# Nanobody substitutions against the putative rod protein FlgB

The target was the putative flagellar basal-body rod protein FlgB from Magnetofaba australis.

Target sequence: MIKYESREVAPVEIPEAKMDIQVTNDHQLTQIALRGEFVYSTMPSFVHLIKKLHGSERYCVDLGKATRIDSSGMGALLLLRDLVGEDHTRVVLCNMQPRVRQTLIKANFHRLFTLSDACKSAA

Starting nanobody, numbered sequentially: QVQLQESGGGLVQAGGSLRLSCAASGNIEDLYLMGWYRQAPGKEREFVAAITLSGTTLYADSVKGRFTISRDNAKNTVYLQMNSLKPEDTAVYYCASNLGDYWGQGTQVTVSS

Here is the predicted structure of the unmutated complex.
Amino acid sequence: MIKYESREVAPVEIPEAKMDIQVTNDHQLTQIALRGEFVYSTMPSFVHLIKKLHGSERYCVDLGKATRIDSSGMGALLLLRDLVGEDHTRVVLCNMQPRVRQTLIKANFHRLFTLSDACKSAA
Amino acid sequence: QVQLQESGGGLVQAGGSLRLSCAASGNIEDLYLMGWYRQAPGKEREFVAAITLSGTTLYADSVKGRFTISRDNAKNTVYLQMNSLKPEDTAVYYCASNLGDYWGQGTQVTVSS
């Protein structure tokens, strides 16, 4: 006979990749701070945001709280570069944790973006 | 409005090659980034390759060295040359603009062992 045990168990949410985006901007500088995982499932929010950005002279993407980036995230950074100008000095990627930095260097992003320890150094 | 039309899919034996094409039409002036994604049965859609208007390319690690993305701006067409195909490359391949603003209908690639 099958023994049945019943108790009320709170729903367990299976974690999915999550990302927070915070933006400050004016005509001189747009700063985009990313927290969490910058991957396929979280990337649409970033893309929606950057397509609405207008007219700053410089852009900083703060990756200090970004824990992972995949090829979709890297593609979104390329889209940002194309949208704001292809000069590698216009978009700075900064504060990368070691794993994220290695991923970006492996993809030759240091040839396409300025990589820095701090976003404000691009000012 | 943008329309994307994929072609070139099919059945191929492992080790073989296919070339996918994606022709873009409509209001194509904002197509800064074009790319390919794929979705295998029971899996989520995944990034394969992308190319910017200026010709800069990006590849997923699983296809690097075997696939080549290219772009003919005069024909508004993006290509994916797929060499050394493996059974795990079996999927529906989708062309996408700007990381998913517009999607094609997909073309099936099946790699038999």

All structures here, and every gain, loss or lack of change, were computed rather than measured.

## Step 1: Y32F

Binder Y32, in CDR1, rested on target L79 and L83. Computed binding went down with phenylalanine, and the variant had no reliable pose. Only the hydroxyl was removed, so a polar group may matter here, near target D82.

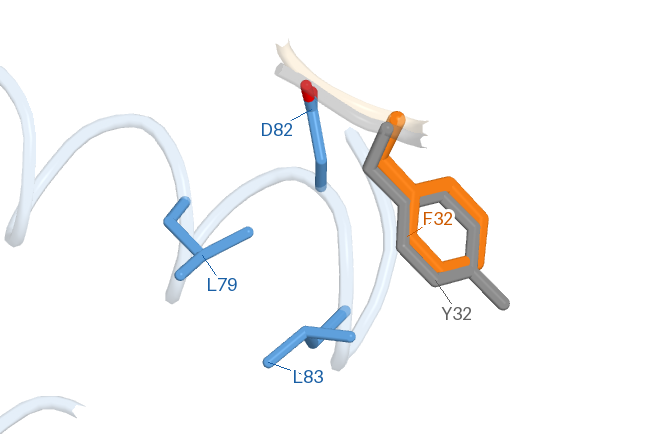
Y32F on the incumbent's pose near target L79, D82 and L83, with the old side chain gray, the new one orange and target residues blue. Dashes in these pictures mark polar contacts in a single prediction; the text goes by what most predictions agree on, which may be fewer bonds.

## Step 2: L99S

In CDR3, L99 packed against target helix residues M43 and A76. Serine was predicted to destabilize the complex. Its contacts were uncertain, but a small polar side chain probably left this greasy patch uncovered.

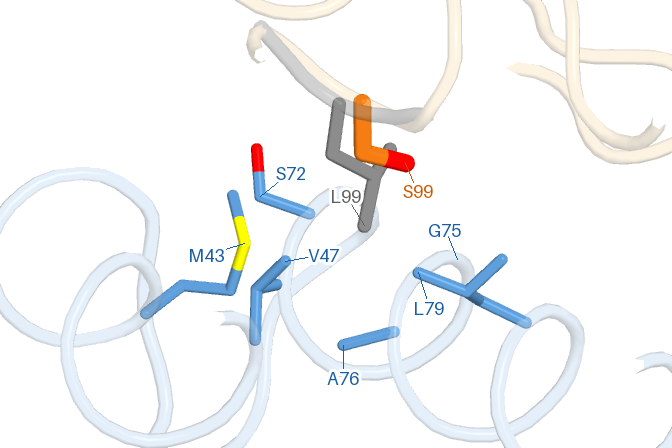
L99S overlaid on the incumbent's pose, near target M43, V47 and A76.

## Step 3: L58V

CDR2 residue L58 lay across target S71, M74 and L78. The valine variant was expected to be a weaker binder and could not be placed with confidence. One carbon shorter, valine may not span all three partners.

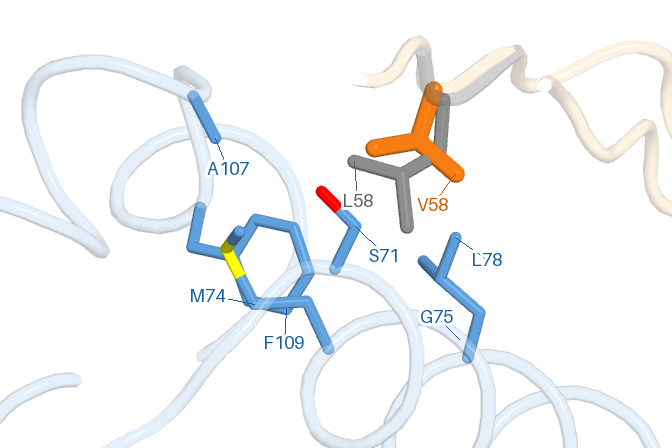
L58V on the incumbent's pose, beside target S71, M74 and L78.

## Step 4: T52D, Y59S and D101F

In CDR2, T52 touched target L78 and D82, while Y59 grazed target S71. D101, in CDR3, formed a salt bridge with target K51. The triple variant was far less likely to bind, by the model, and its pose was unresolved. Losing the salt bridge and putting an acid beside target D82 were both plausible costs, though neither was isolated.

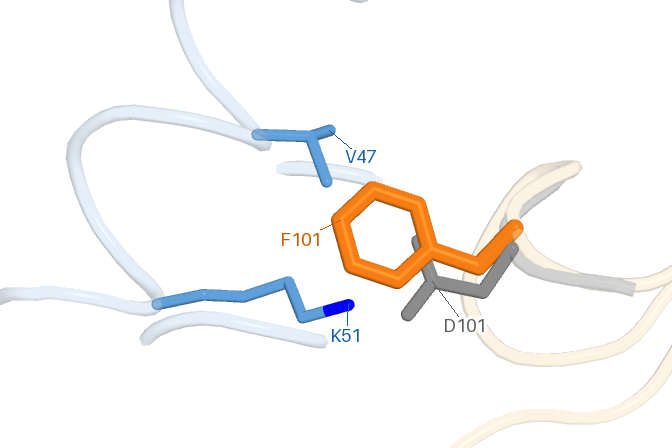
D101F overlaid on the incumbent's pose, with target V47 and K51.

## Step 5: T56L

T56, in CDR2, sat against target L78. Leucine was expected to reduce affinity. No dependable contacts emerged, but this spot may suit a compact, beta-branched side chain better than a longer one.

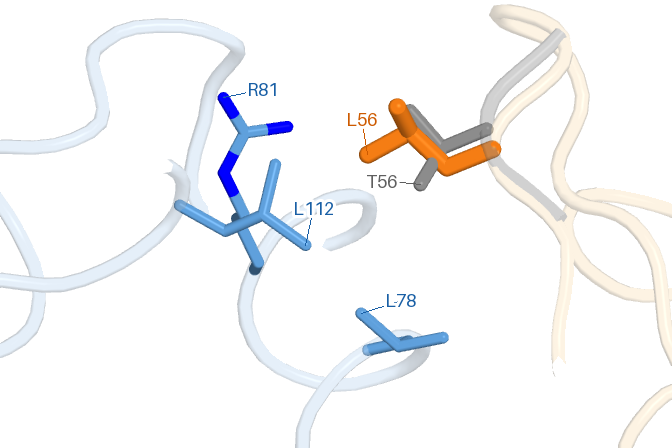
T56L near target L78, R81 and L112.

## Step 6: L33T, L58F and L99I

Three binder leucines changed: L33 (CDR1) on target G75 and L79, L58 on S71, M74 and L78, and L99 on M43 and A76. Computed binding fell sharply, leaving no trustworthy pose. Reshaping three hydrophobic contacts at once probably spoiled the fit, but the blame could not be divided.

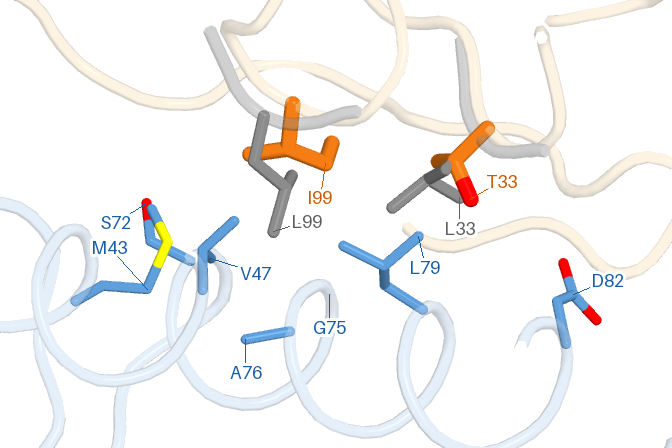
L99I and L33T on the incumbent's pose, around target M43, G75, A76 and L79.

## Step 7: L33D, S54D and L99F

L33 covered target G75 and L79, S54 (CDR2) hydrogen-bonded to target loop residue E86, and L99 met target M43 and A76. Together the substitutions were predicted to destabilize the complex. The pose was uncertain, so a charge on a nonpolar surface, repulsion from E86 and an oversized ring all remained possible causes.

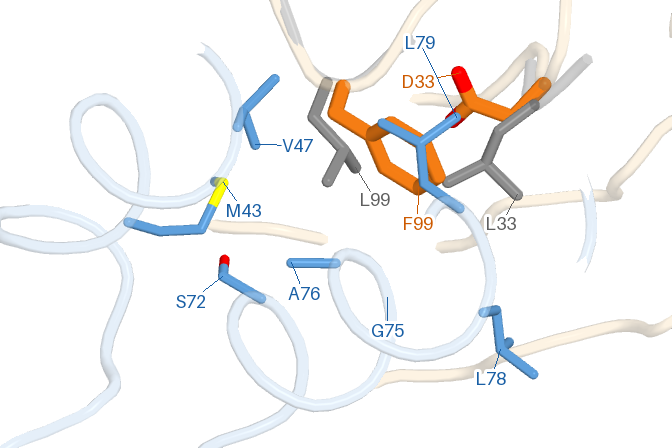
L99F and L33D laid onto the incumbent's pose, near target M43, G75, A76 and L79.

## Step 8: T52F, L58I and Y59Q

Within CDR2, T52 contacted target L78 and D82, L58 contacted S71, M74 and L78, and Y59 brushed S71. This variant was less likely to bind, by the model, and lacked a credible pose. Extra bulk at 52 or altered branching at 58 could have disturbed packing around target L78.

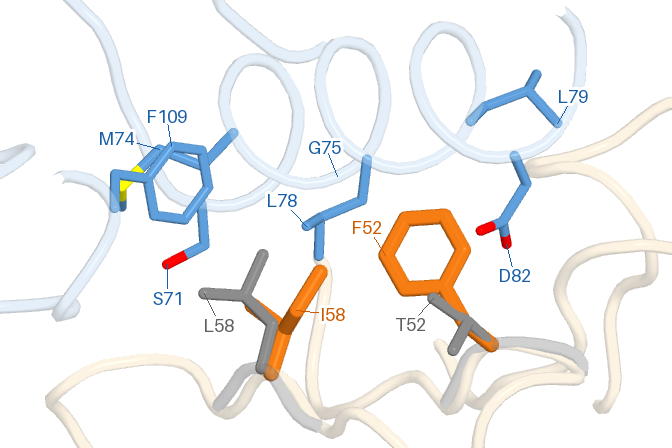
L58I and T52F on the incumbent's pose, near target M74, L78 and D82.

## Step 9: T56V

This step swapped the hydroxyl of T56, which leaned on target L78, for a methyl. Computed binding stayed about level, and the incumbent was kept. V56 packed against target L112 instead. Since valine and threonine have nearly the same shape, shape seemed to matter more here than polarity.

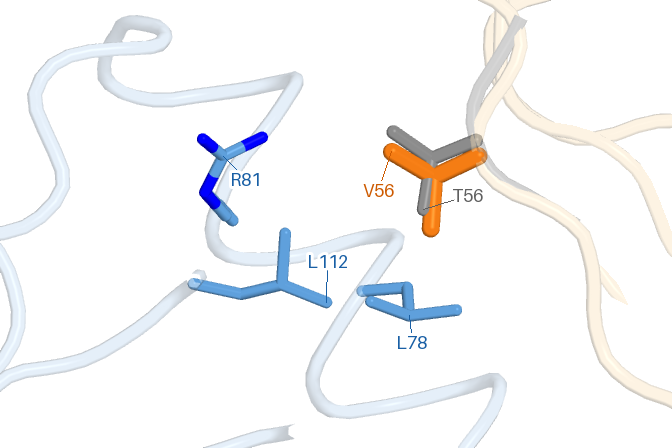
T56V with target L78, R81 and L112.

## Step 10: L99H

Histidine replaced L99 over target M43 and A76. The result was expected to be a weaker binder, with no settled pose. A flat, polar ring is presumably a poor substitute for leucine on this nonpolar surface.

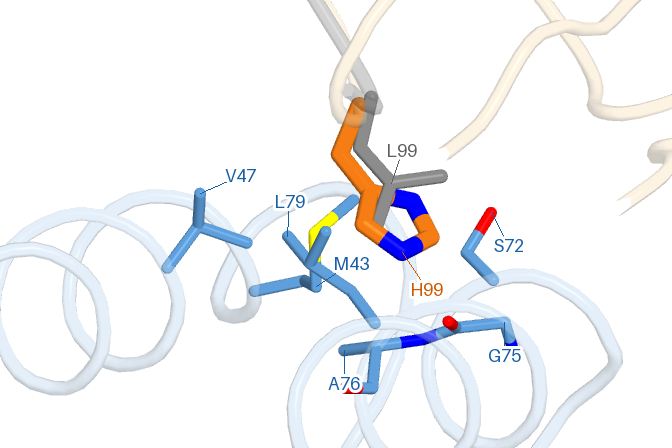
L99H overlaid on the incumbent's pose, near target M43, V47 and A76.

## Step 11: L58G

Glycine took the place of L58, the partner of target S71, M74 and L78. It was expected to reduce affinity greatly. No pose was reliable, but deleting the side chain would remove more packing than valine did and could loosen the backbone too.

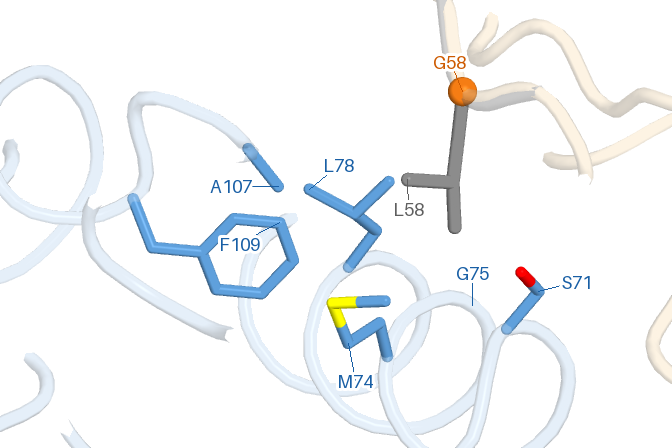
L58G on the incumbent's pose, beside target S71, M74 and L78.

## Step 12: T52H, N98I and L99Y

T52 lay on target L78 and D82. In CDR3, N98 lightly touched target V47 and L79, and L99 covered M43 and A76. Computed binding dropped, and the arrangement was uncertain. The two new rings may have crowded the interface, although no single substitution could be blamed.

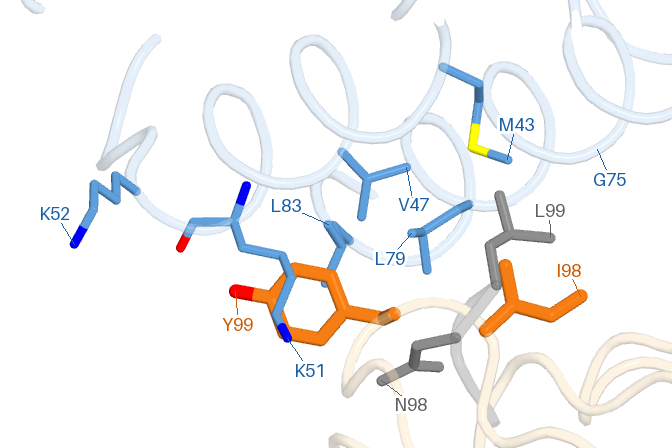
L99Y and N98I on the incumbent's pose, near target M43, V47 and L79.

## Step 13: L99I

Here L99, against target M43 and A76, became isoleucine with no other change. The model rated this variant less likely to bind and gave no firm contacts. Isoleucine matches leucine in size and greasiness, so the site apparently depended on leucine's particular shape.

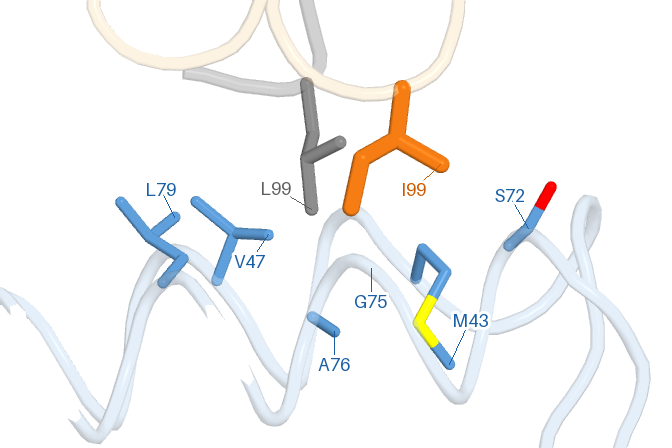
L99I among target M43, V47, A76 and L79.

## Step 14: L53R

L53, in CDR2, made only glancing contact with target D82. Arginine was predicted to stabilize the complex, and this variant became the incumbent. R53 formed a backbone hydrogen bond with D82. A positive charge probably also suited this acidic edge of the target better than an underused leucine.

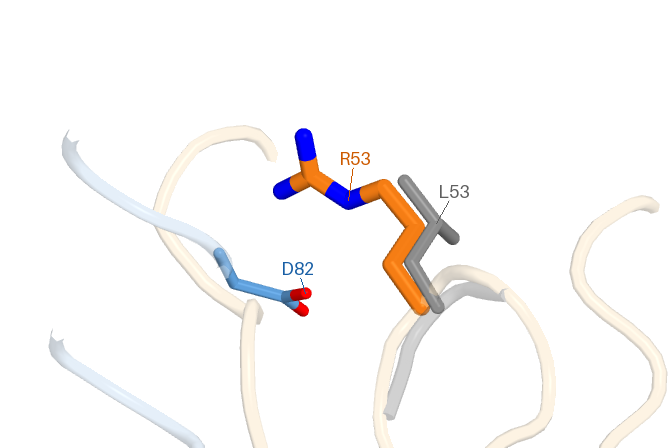
L53R next to target D82.

## Step 15: D101E

On the R53 incumbent, D101 was salt-bridged to target K51. Glutamate was expected to enhance affinity and was carried forward. The salt bridge persisted, and binder W103 gained packing against target Y40. The extra methylene may have let the charges pair while the neighboring residues settled more comfortably.

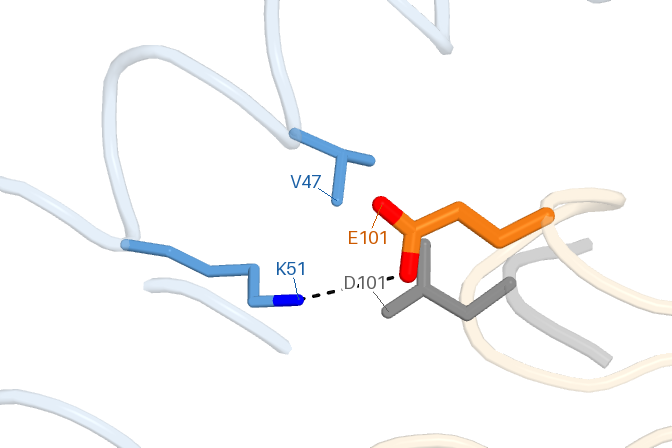
D101E with target V47 and K51.

## Step 16: N98Q

In the incumbent carrying R53 and E101, N98 skimmed target V47, K51 and L79. Glutamine was predicted to destabilize the complex severely and was not kept. Q98 still brushed V47 and K51 but no longer L79. So small a contact change did not explain so large a loss.

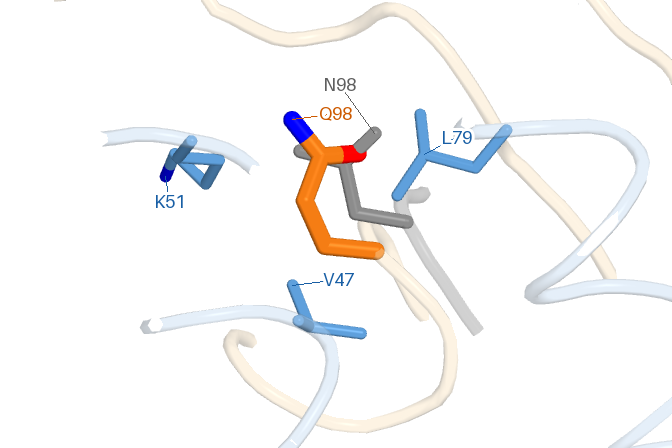
N98Q near target V47, K51 and L79.

## Step 17: I28T, E29D and Y32S

In CDR1, I28 and E29 had no persistent target contacts, while Y32 rested on target L79 and L83. The variant was expected to be a stronger binder and replaced the incumbent.

T28 still made no steady contact, D29 packed against target L83, and S32 hydrogen-bonded to target D82. Binder L33 picked up packing on target L79, whereas binder Y37 lost a hydrogen bond to target S72 and binder T52 lost contact with target L78. Serine, unlike phenylalanine in step 1, retained a hydroxyl, which fits a polar role for position 32. Still, the gain could be credited only to the three substitutions together.

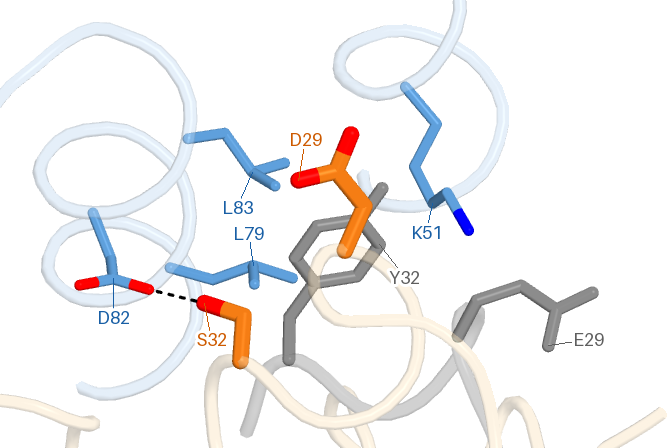
Y32S and E29D near target K51, L79, D82 and L83.

## The resulting design

The best design carried I28T, E29D, Y32S, L53R and D101E. It was expected to be a far stronger binder than the start, with moderate confidence in its modelled interface.

Final sequence: QVQLQESGGGLVQAGGSLRLSCAASGNTDDLSLMGWYRQAPGKEREFVAAITRSGTTLYADSVKGRFTISRDNAKNTVYLQMNSLKPEDTAVYYCASNLGEYWGQGTQVTVSS

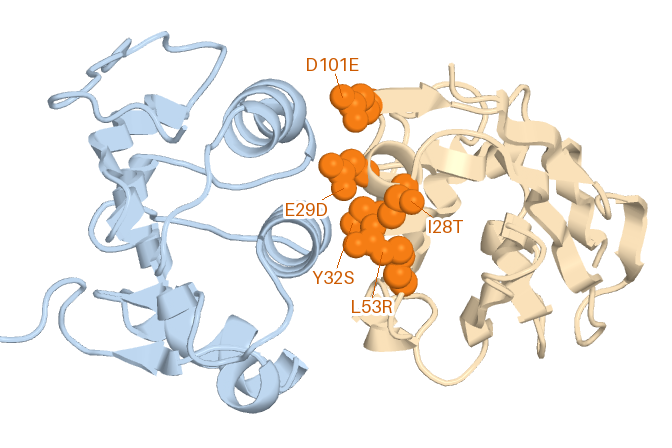
The whole final complex, with the target pale blue, the binder pale orange and side chains that differ from the start as orange spheres.

## What this target wants

The predictions favored a closely fitted hydrophobic center. In the final model, binder L58 covered target S71, M74 and L78, and binder L99 covered target M43, V47, G75 and A76. Every single substitution at either leucine lowered computed binding. Binder L33, on target G75 and L79, was changed only in unfavorable combinations, so the case for it was less direct. Framework Y37 and F47 added packing on target Y40 and S71 but were never varied.

Around that center, the predictions favored complementary polar groups. Target K51 formed salt bridges with binder D30 and E101, and glutamate was preferred over aspartate at 101. Target D82 took a salt bridge from binder R53 and a hydrogen bond from S32. Binder S54 paired with target E86, and binder D61 with target K106.

Binder position 56, by target L78 and L112, suited compact threonine or valine, and position 98, on target L79, suited asparagine over glutamine. The predictions argued against shrinking or reshaping the central leucines, putting leucine at 56 or phenylalanine at 32, and, more tentatively, placing acids opposite target D82 and E86.